Designing a small helical binder for an alpha-isopropylmalate synthase regulatory domain

The surface the binder covers is a stretch of beta sheet with its neighboring loops and the edge of a helix, where exposed phenylalanine, isoleucine and methionine side chains lie among serines and amides. It belongs to an alpha-isopropylmalate synthase regulatory domain-containing protein from Bacillaceae, possibly represented here by a single domain.

The target sequence: MKYYSDNFYELIDLQVISNPIFPSASVKIKKGNQIFMSSTFGSGPIDALYSSIKEIIDLDIKLLEYKIRSVSRGKEALGKVKLQVDYKGEKYIAKTTDTDVIKSSALAYINVVNSNVVGNLLPV

The starting binder, 80 residues long: DYEEIIKEKFERFGIKVTRKNLKELMKAVKKVEKKDGKQVKQLLEALTFFLKSLKENKPSQEEAQKQLEKWIKSLKKKLQ

Nothing here is measured: the structures are predictions, and each change in binding reflects how a model rates the predicted interface. Every design is made from and compared with the working design, the best so far, which at first is the starting binder. Substituted residues always belong to the binder, and the partners they touch to the target.

What happens with Ile5Lys + Lys78Asn? Ile5 has no steady partner, while Lys78, on the binder's fourth helix, rests against Phe22 and hydrogen bonds to the backbone of Ile21 and Gly42. The pair is expected to hurt. Asn78 keeps the Gly42 bond and meets Phe41 but leaves Ile21 and Phe22, and the binder's Gln42 lets go of Asn19. A loosened hold on that loop may be responsible.

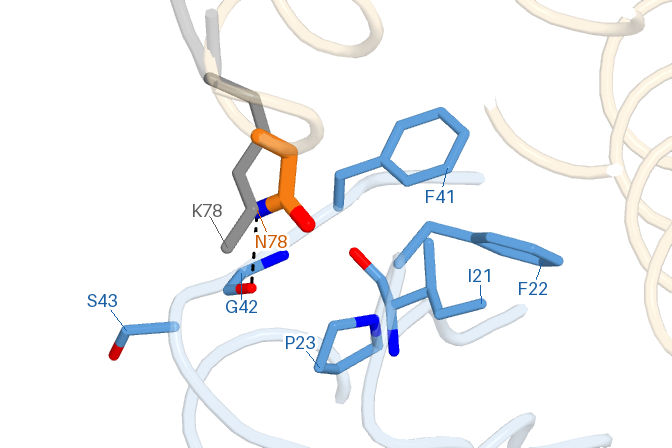
Lys78Asn near the target's Ile21, Phe22, Phe41 and Gly42, with the old side chain gray, the new one orange and target residues blue. Here and below, any dashes link polar atoms that lie close in one sampled model; a bond that most other predictions lack is treated as absent in the text.

How about Leu43Trp + Ala46Tyr + Lys70Arg? Leu43 touches Phe22, Ala46 lies just within reach of Ile17, Phe22, Ser24 and Phe41, and Lys70 forms a salt bridge with Glu55. This is computed to be strongly unfavorable, and the model cannot place the binder reliably. Large rings probably crowd the center of the interface.

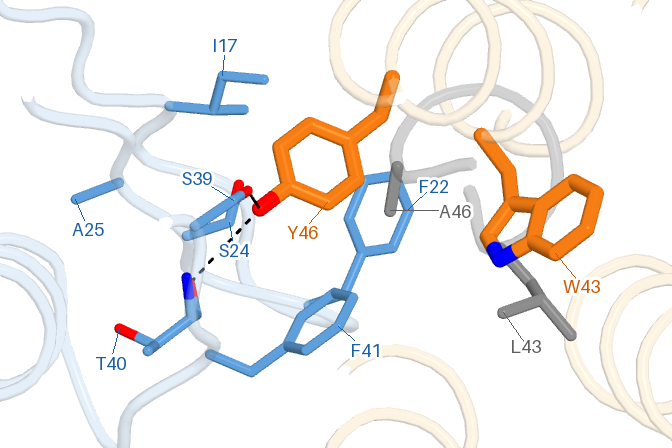
Ala46Tyr and Leu43Trp beside the target's Ile17, Phe22, Ser24 and Phe41.

Phe50 sits against the target's Ser39, and Leu75 against Phe22 and Phe41. What does Phe50Ala + Leu75Arg do? It is expected to hurt badly, leaving no trustworthy arrangement of the complex. Alanine could leave a cavity, and arginine could bring charge into a greasy patch.

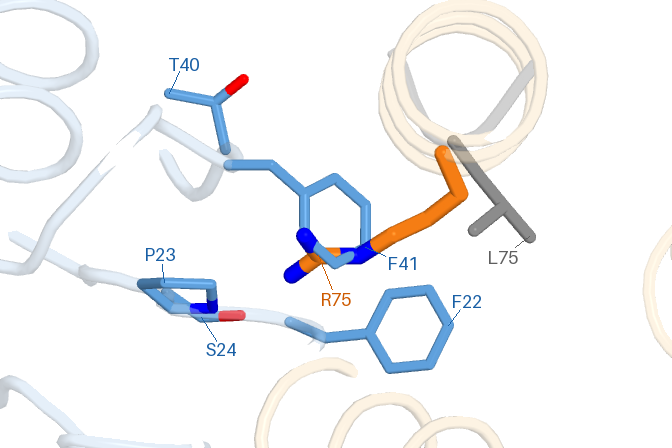
Leu75Arg, overlaid on the earlier pose, near the target's Phe22 and Phe41.

What follows from Gln42Arg + Ser74Ala + Leu75Ile? Gln42 lines the loop from Asn19 to Phe22 and makes a backbone hydrogen bond with Asn19, Ser74 touches Phe41, and Leu75 touches Phe22 and Phe41. The combination is computed to be unfavorable. Arg42 fits less closely against Asn19, but the partners otherwise persist, so the contacts explain little.

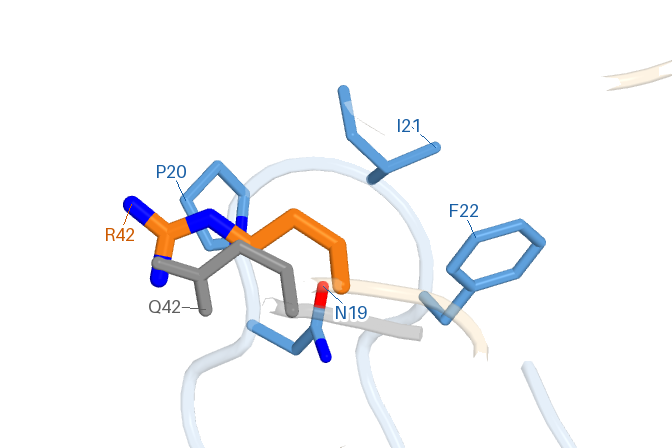
Gln42Arg along the target's Asn19, Pro20, Ile21 and Phe22.

Lys30 has no lasting partner, Gln39 touches Ile21, and Phe49 spreads over Gln15, Ile17, Ser24, Ala25 and Ser26. Where does Lys30Arg + Gln39Ser + Phe49Leu lead? The model expects it to hurt. The binder's Ser39 still meets Ile21, but Leu49 reaches only Ile17, and the binder's Ser74 leaves Phe41. Thinner coverage of the sheet may matter in this pose, though no substitution is tested alone.

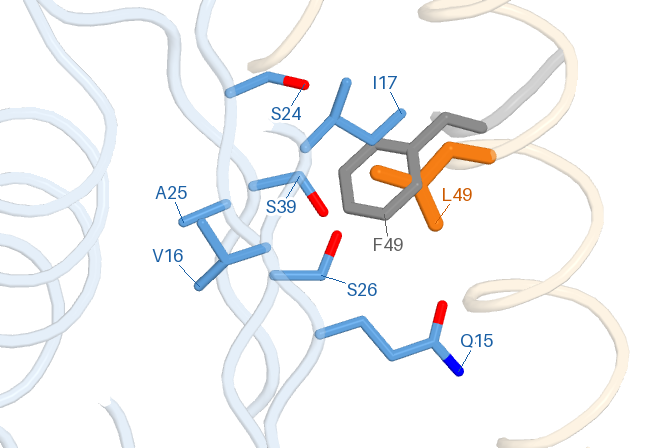
Phe49Leu over the target's Gln15, Ile17, Ser24 and Ser26.

What of Phe50Leu + Glu56Ala, where Phe50 contacts the target's Ser39 and Glu56 only grazes Gln15 and Lys28? The result is computed to be unfavorable. Leu50 adds Thr40 and Phe41, and Ala56 finds Met37, yet the binder's Gln42 and Leu79 both come away from Phe22. Gains on the sheet may be paid for at the loop.

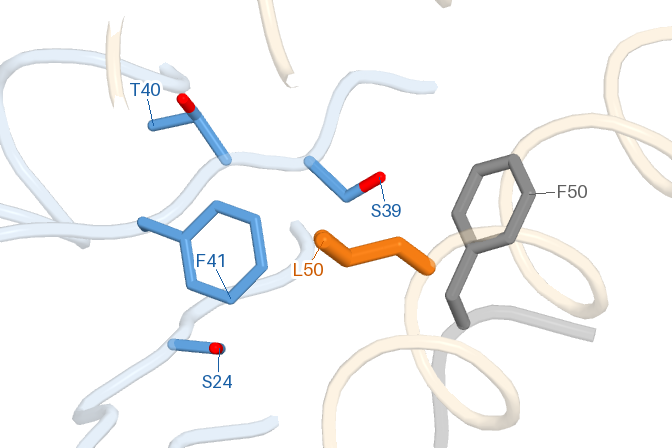
Phe50Leu beside the target's Ser39, Thr40 and Phe41.

How does Lys35Arg + Gln67Lys + Lys78Pro fare? Lys35 has no steady partner, Gln67 skims Met37, and Lys78 holds Ile21, Phe22 and Gly42. It is expected to hurt a great deal. Arg35 reaches Ile21 and Lys67 pairs with Glu55, but the binder shifts and the hydrogen bonds from position 78 disappear. Proline lacks the backbone hydrogen that a helix needs, so it may distort the fourth helix.

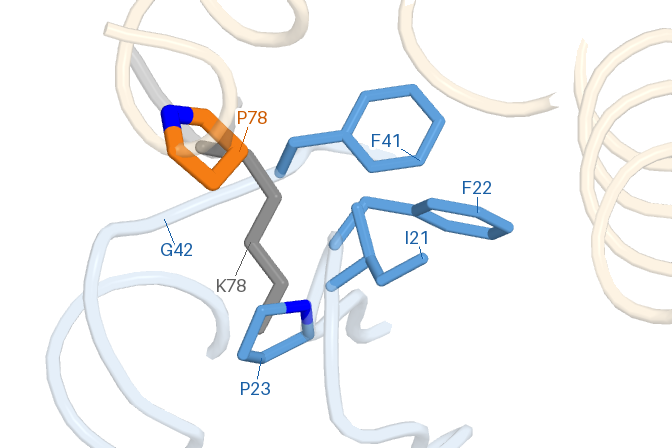
Lys78Pro near the target's Ile21, Phe22, Phe41 and Gly42, with the old binder overlaid on the new pose.

Gln39 leans on Ile21, and Gln42 runs from Asn19 to Phe22. What comes of Gln39Val + Gln42Val? This is computed to be unfavorable. Both valines touch Phe22, but position 42 loses everything else, including its bond to Asn19. Valine may be too short to follow the loop, and it is a poor helix former.

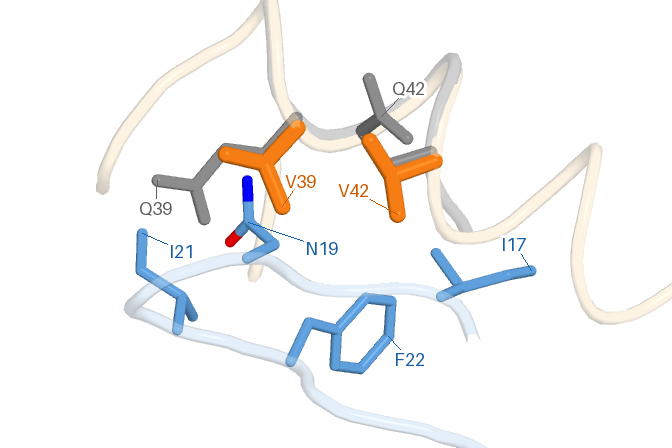
Gln42Val and Gln39Val near the target's Asn19, Ile21 and Phe22, with the old binder overlaid on the new pose.

What about Glu56Gln + Leu79Ile, with Glu56 at the fringe of Gln15 and Lys28, and Leu79 against Phe22? The pair is expected to help, and it becomes the working design. Gln56 hydrogen bonds to Gln15 and Ile79 keeps Phe22, although the binder's Lys78 loses its bond to Ile21. An amide can donate as well as accept hydrogen bonds, which may suit this polar spot, but either substitution could be responsible.

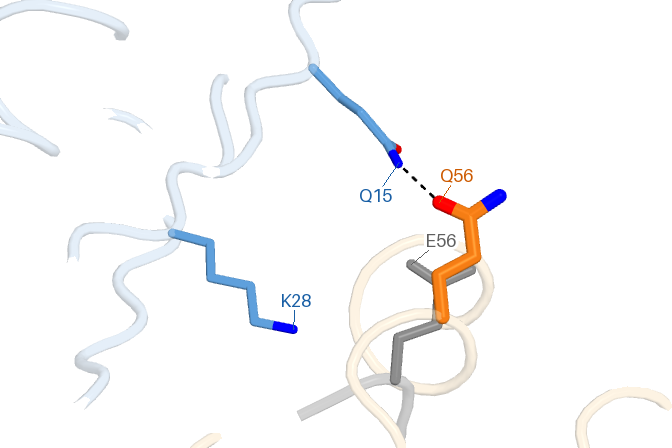
Glu56Gln near the target's Gln15 and Lys28.

Gln42 still follows the Asn19 loop, Phe50 meets the target's Ser39, and Lys78 touches Phe22 and Phe41 while bonding to Gly42. What does Gln42Glu + Phe50Tyr + Lys78His bring? It is computed to be highly unfavorable, with no dependable placement of the binder. Perhaps the tyrosine hydroxyl finds no room against the sheet, but no contacts are available to settle it.

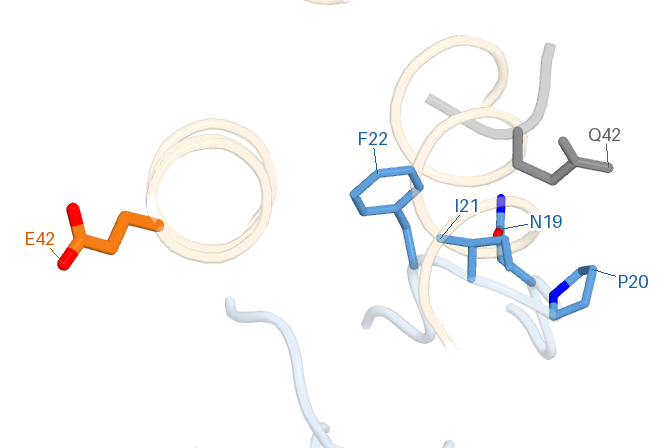
Gln42Glu, overlaid on the earlier pose, beside the target's Asn19, Pro20, Ile21 and Phe22.

And Gln39Ser + Glu45Gln + Lys78Asn? Gln39 touches Ile21, Glu45 brushes Asn19, and Lys78 contacts Phe22, Phe41 and Gly42. The set is computed to be favorable and is carried forward. The binder shifts, its Ser39 hydrogen bonding to Asn19, Gln45 meeting Ile17, and Asn78 lying against Phe41 and Gly42. Its Val32 and Lys35 also reach Phe22 and Ile21. Two of these substitutions appeared in designs that fell short, so the gain probably depends on their company, perhaps on Gln45.

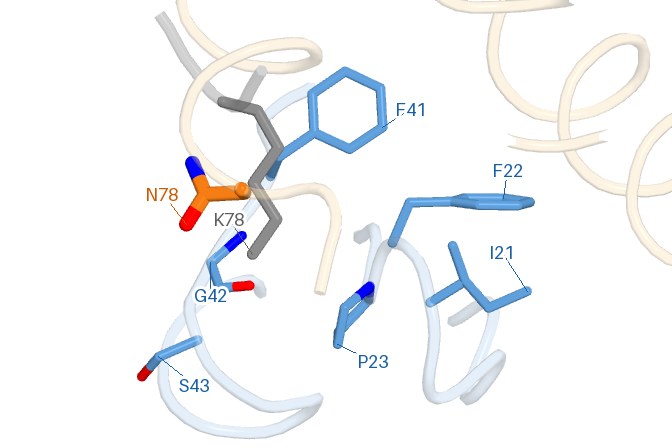
Lys78Asn near the target's Phe22, Phe41 and Gly42.

Gln42 now touches Ile17 and Phe22 and bonds to Asn19, while Phe49 covers Gln15, Ile17 and Ser26. What is the effect of Gln42Phe + Phe49Tyr? It is expected to hurt. Tyr49 gains a hydrogen bond to Gln15, but the binder's positions 39 and 42 both stop bonding to Asn19, and its Lys70 parts from Glu55. Those polar losses plausibly outweigh the gain.

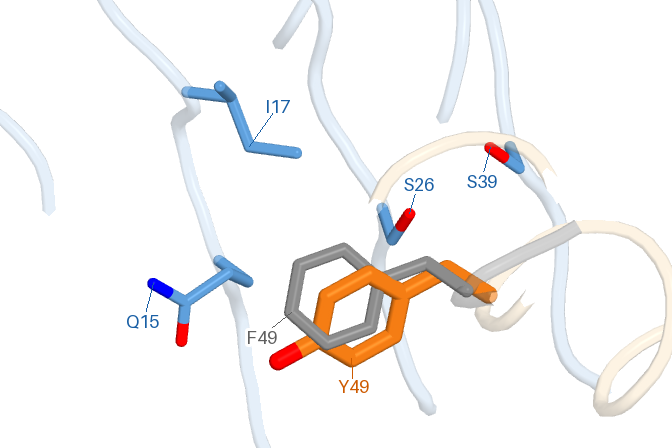
Phe49Tyr over the target's Gln15, Ile17 and Ser26.

What would Gln56Met + Ser74Trp + Ile79Thr do? In this pose Gln56 bonds to the backbone of Ile35 and touches Met37, while Ser74 and Ile79 only skim Phe41 and Ile21, respectively. A large loss is expected, and the predicted complex becomes unreliable. Methionine cannot replace the amide's bond, and tryptophan may be too bulky beside Phe41.

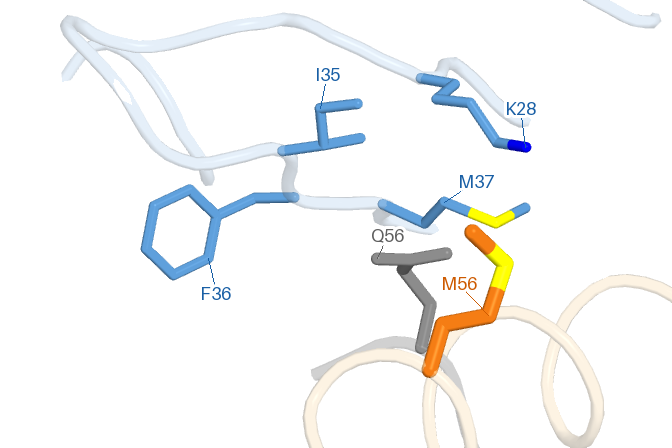
Gln56Met, overlaid on the earlier pose, near the target's Ile35, Phe36 and Met37.

Lys35 rests on Ile21, Leu43 rests on Phe22, and Leu47 has no regular partner. How does Lys35Met + Leu43Phe + Leu47Ile turn out? It is computed to be about neutral, and the working design stays. Met35 and Phe43 keep the same partners, suggesting some tolerance for nonpolar replacements here.

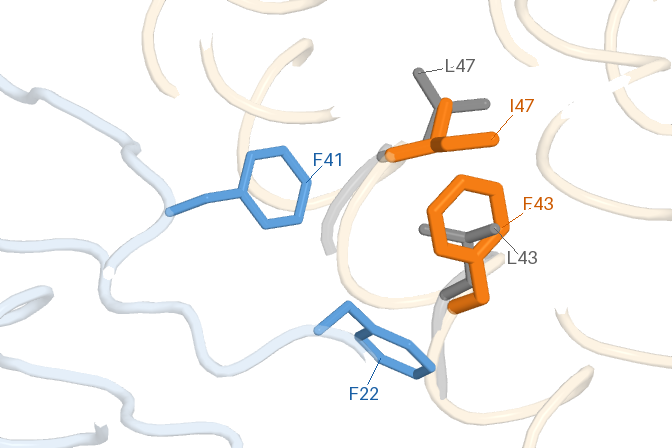
Leu43Phe and Leu47Ile near the target's Phe22 and Phe41.

What happens with Gln42Glu + Phe49Leu + Leu68Ala? Gln42 holds Ile17, Asn19 and Phe22, Phe49 spans Gln15, Ile17 and Ser26, and Leu68 makes no steady target contact. Little change is expected, so these are not kept. Glu42 preserves glutamine's contacts, including the Asn19 bond, and Leu49 retains Gln15 and Ser26. In this pose the ring at position 49 seems dispensable.

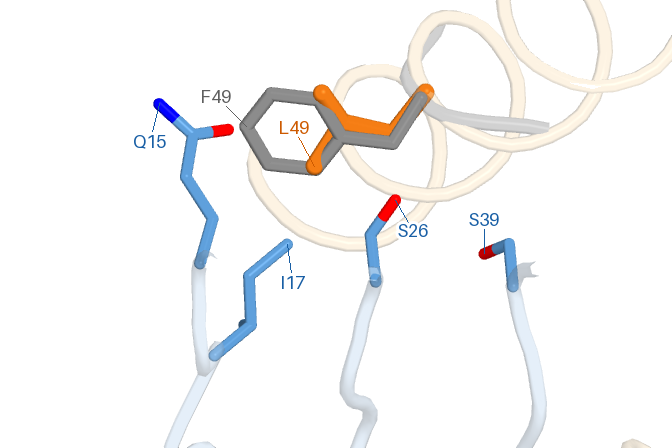
Phe49Leu over the target's Gln15, Ile17 and Ser26.

Leu75 lies against Phe41, and Gln80, the binder's terminal residue, bonds to the backbone of Ile21 and Ser43. What does Leu75Val + Gln80Glu change? The pair is computed to be unfavorable. Val75 still meets Phe41, but Glu80 has no steady partner. The loosened tail or the shorter side chain at position 75 could account for it.

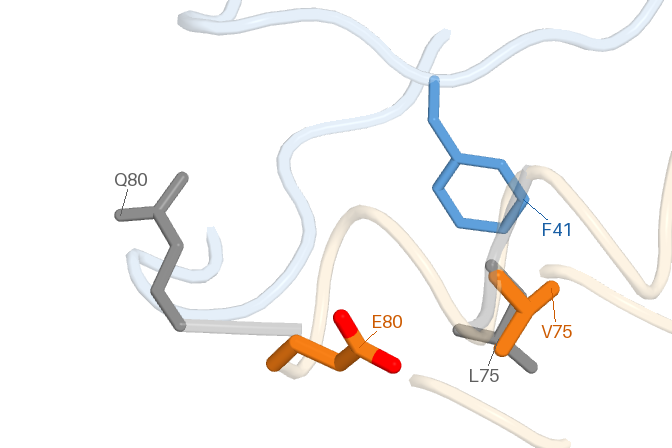
Gln80Glu and Leu75Val with the target's Phe41, the old binder overlaid on the new pose.

How about Leu43Met + Gln45His + Leu75Tyr, where the old residues touch Phe22, Ile17 and Phe41, respectively? This is expected to hurt severely. Met43 keeps Phe22 and Tyr75 reaches both Phe22 and Phe41, but His45 nearly loses Ile17, and the binder's Ala46 leaves Phe41. Tyrosine may wedge the surfaces apart, though the contacts hardly explain so large a drop.

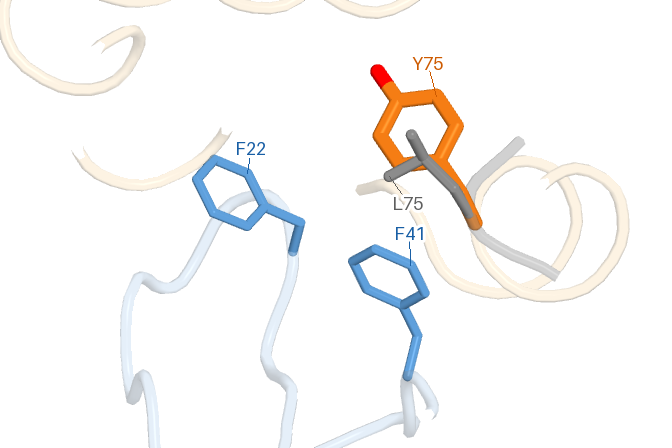
Leu75Tyr beside the target's Phe22 and Phe41.

Ala28 has no steady partner, Phe49 covers Gln15, Ile17 and Ser26, and Asn78 meets Phe41 and Gly42. What comes of Ala28Leu + Phe49Leu + Asn78Leu? It is expected to help and becomes the working design. Leu28 stays clear of the target, Leu49 keeps Gln15 and Ser26, and Leu78 lies against both Phe22 and Phe41, as the binder's Leu75 now does, although its Gln80 loses its bonds. Since Phe49Leu was part of a neutral design, better nonpolar burial at position 78 is the likeliest reason, though it is not isolated.

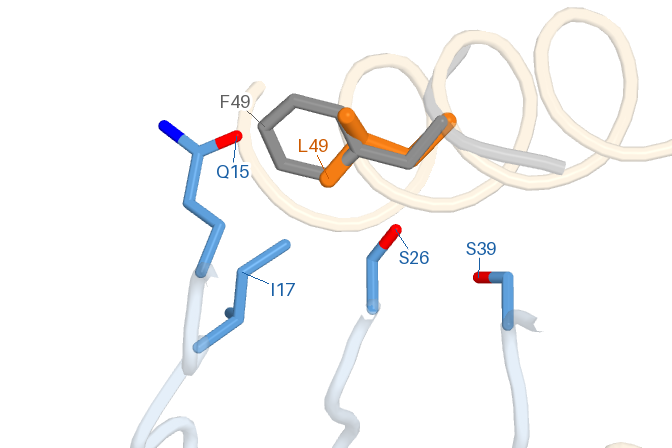
Phe49Leu against the target's Gln15, Ile17 and Ser26.

That design is the best overall, with a confidently modelled interface, and is computed to be far more favorable than the start. It carries Ala28Leu + Gln39Ser + Glu45Gln + Phe49Leu + Glu56Gln + Lys78Leu + Leu79Ile.

Its sequence: DYEEIIKEKFERFGIKVTRKNLKELMKLVKKVEKKDGKSVKQLLQALTLFLKSLKQNKPSQEEAQKQLEKWIKSLKKLIQ

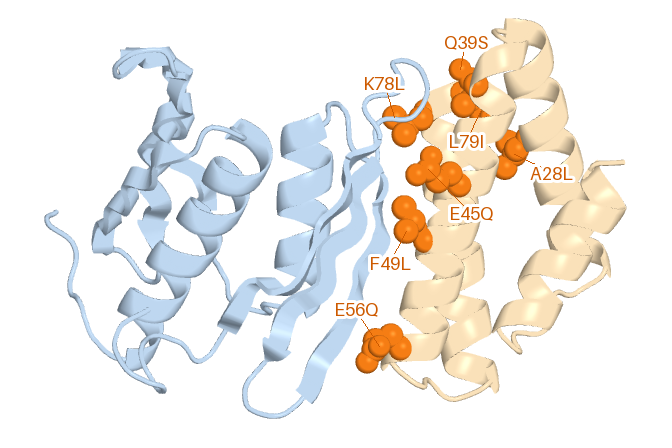
The whole final complex, with the target pale blue, the binder pale orange and side chains that differ from the start as orange spheres.

So what does this target want? The predictions favor a nonpolar cradle for its Phe22 and Phe41, built from the binder's Val32, Leu43, Trp71, Leu75 and Leu78, with Lys35 and Ile79 against the target's Ile21. Around that they favor polar partners: the binder's Ser39 and Gln42 (or glutamate) for Asn19, Gln56 and Asn57 for the backbone of Ile35 and Met37, and Lys70 for Glu55. Over the sheet they favor glutamine at binder position 45, leucine or phenylalanine at 49, and phenylalanine at 50.

Every design that replaces Phe50 or Leu75 is predicted to do worse, as are those with large rings at binder positions 46 or 74, proline at 78, or a nonpolar residue at 42. Because substitutions always come in groups, these cautions describe patterns and do not prove any single residue at fault.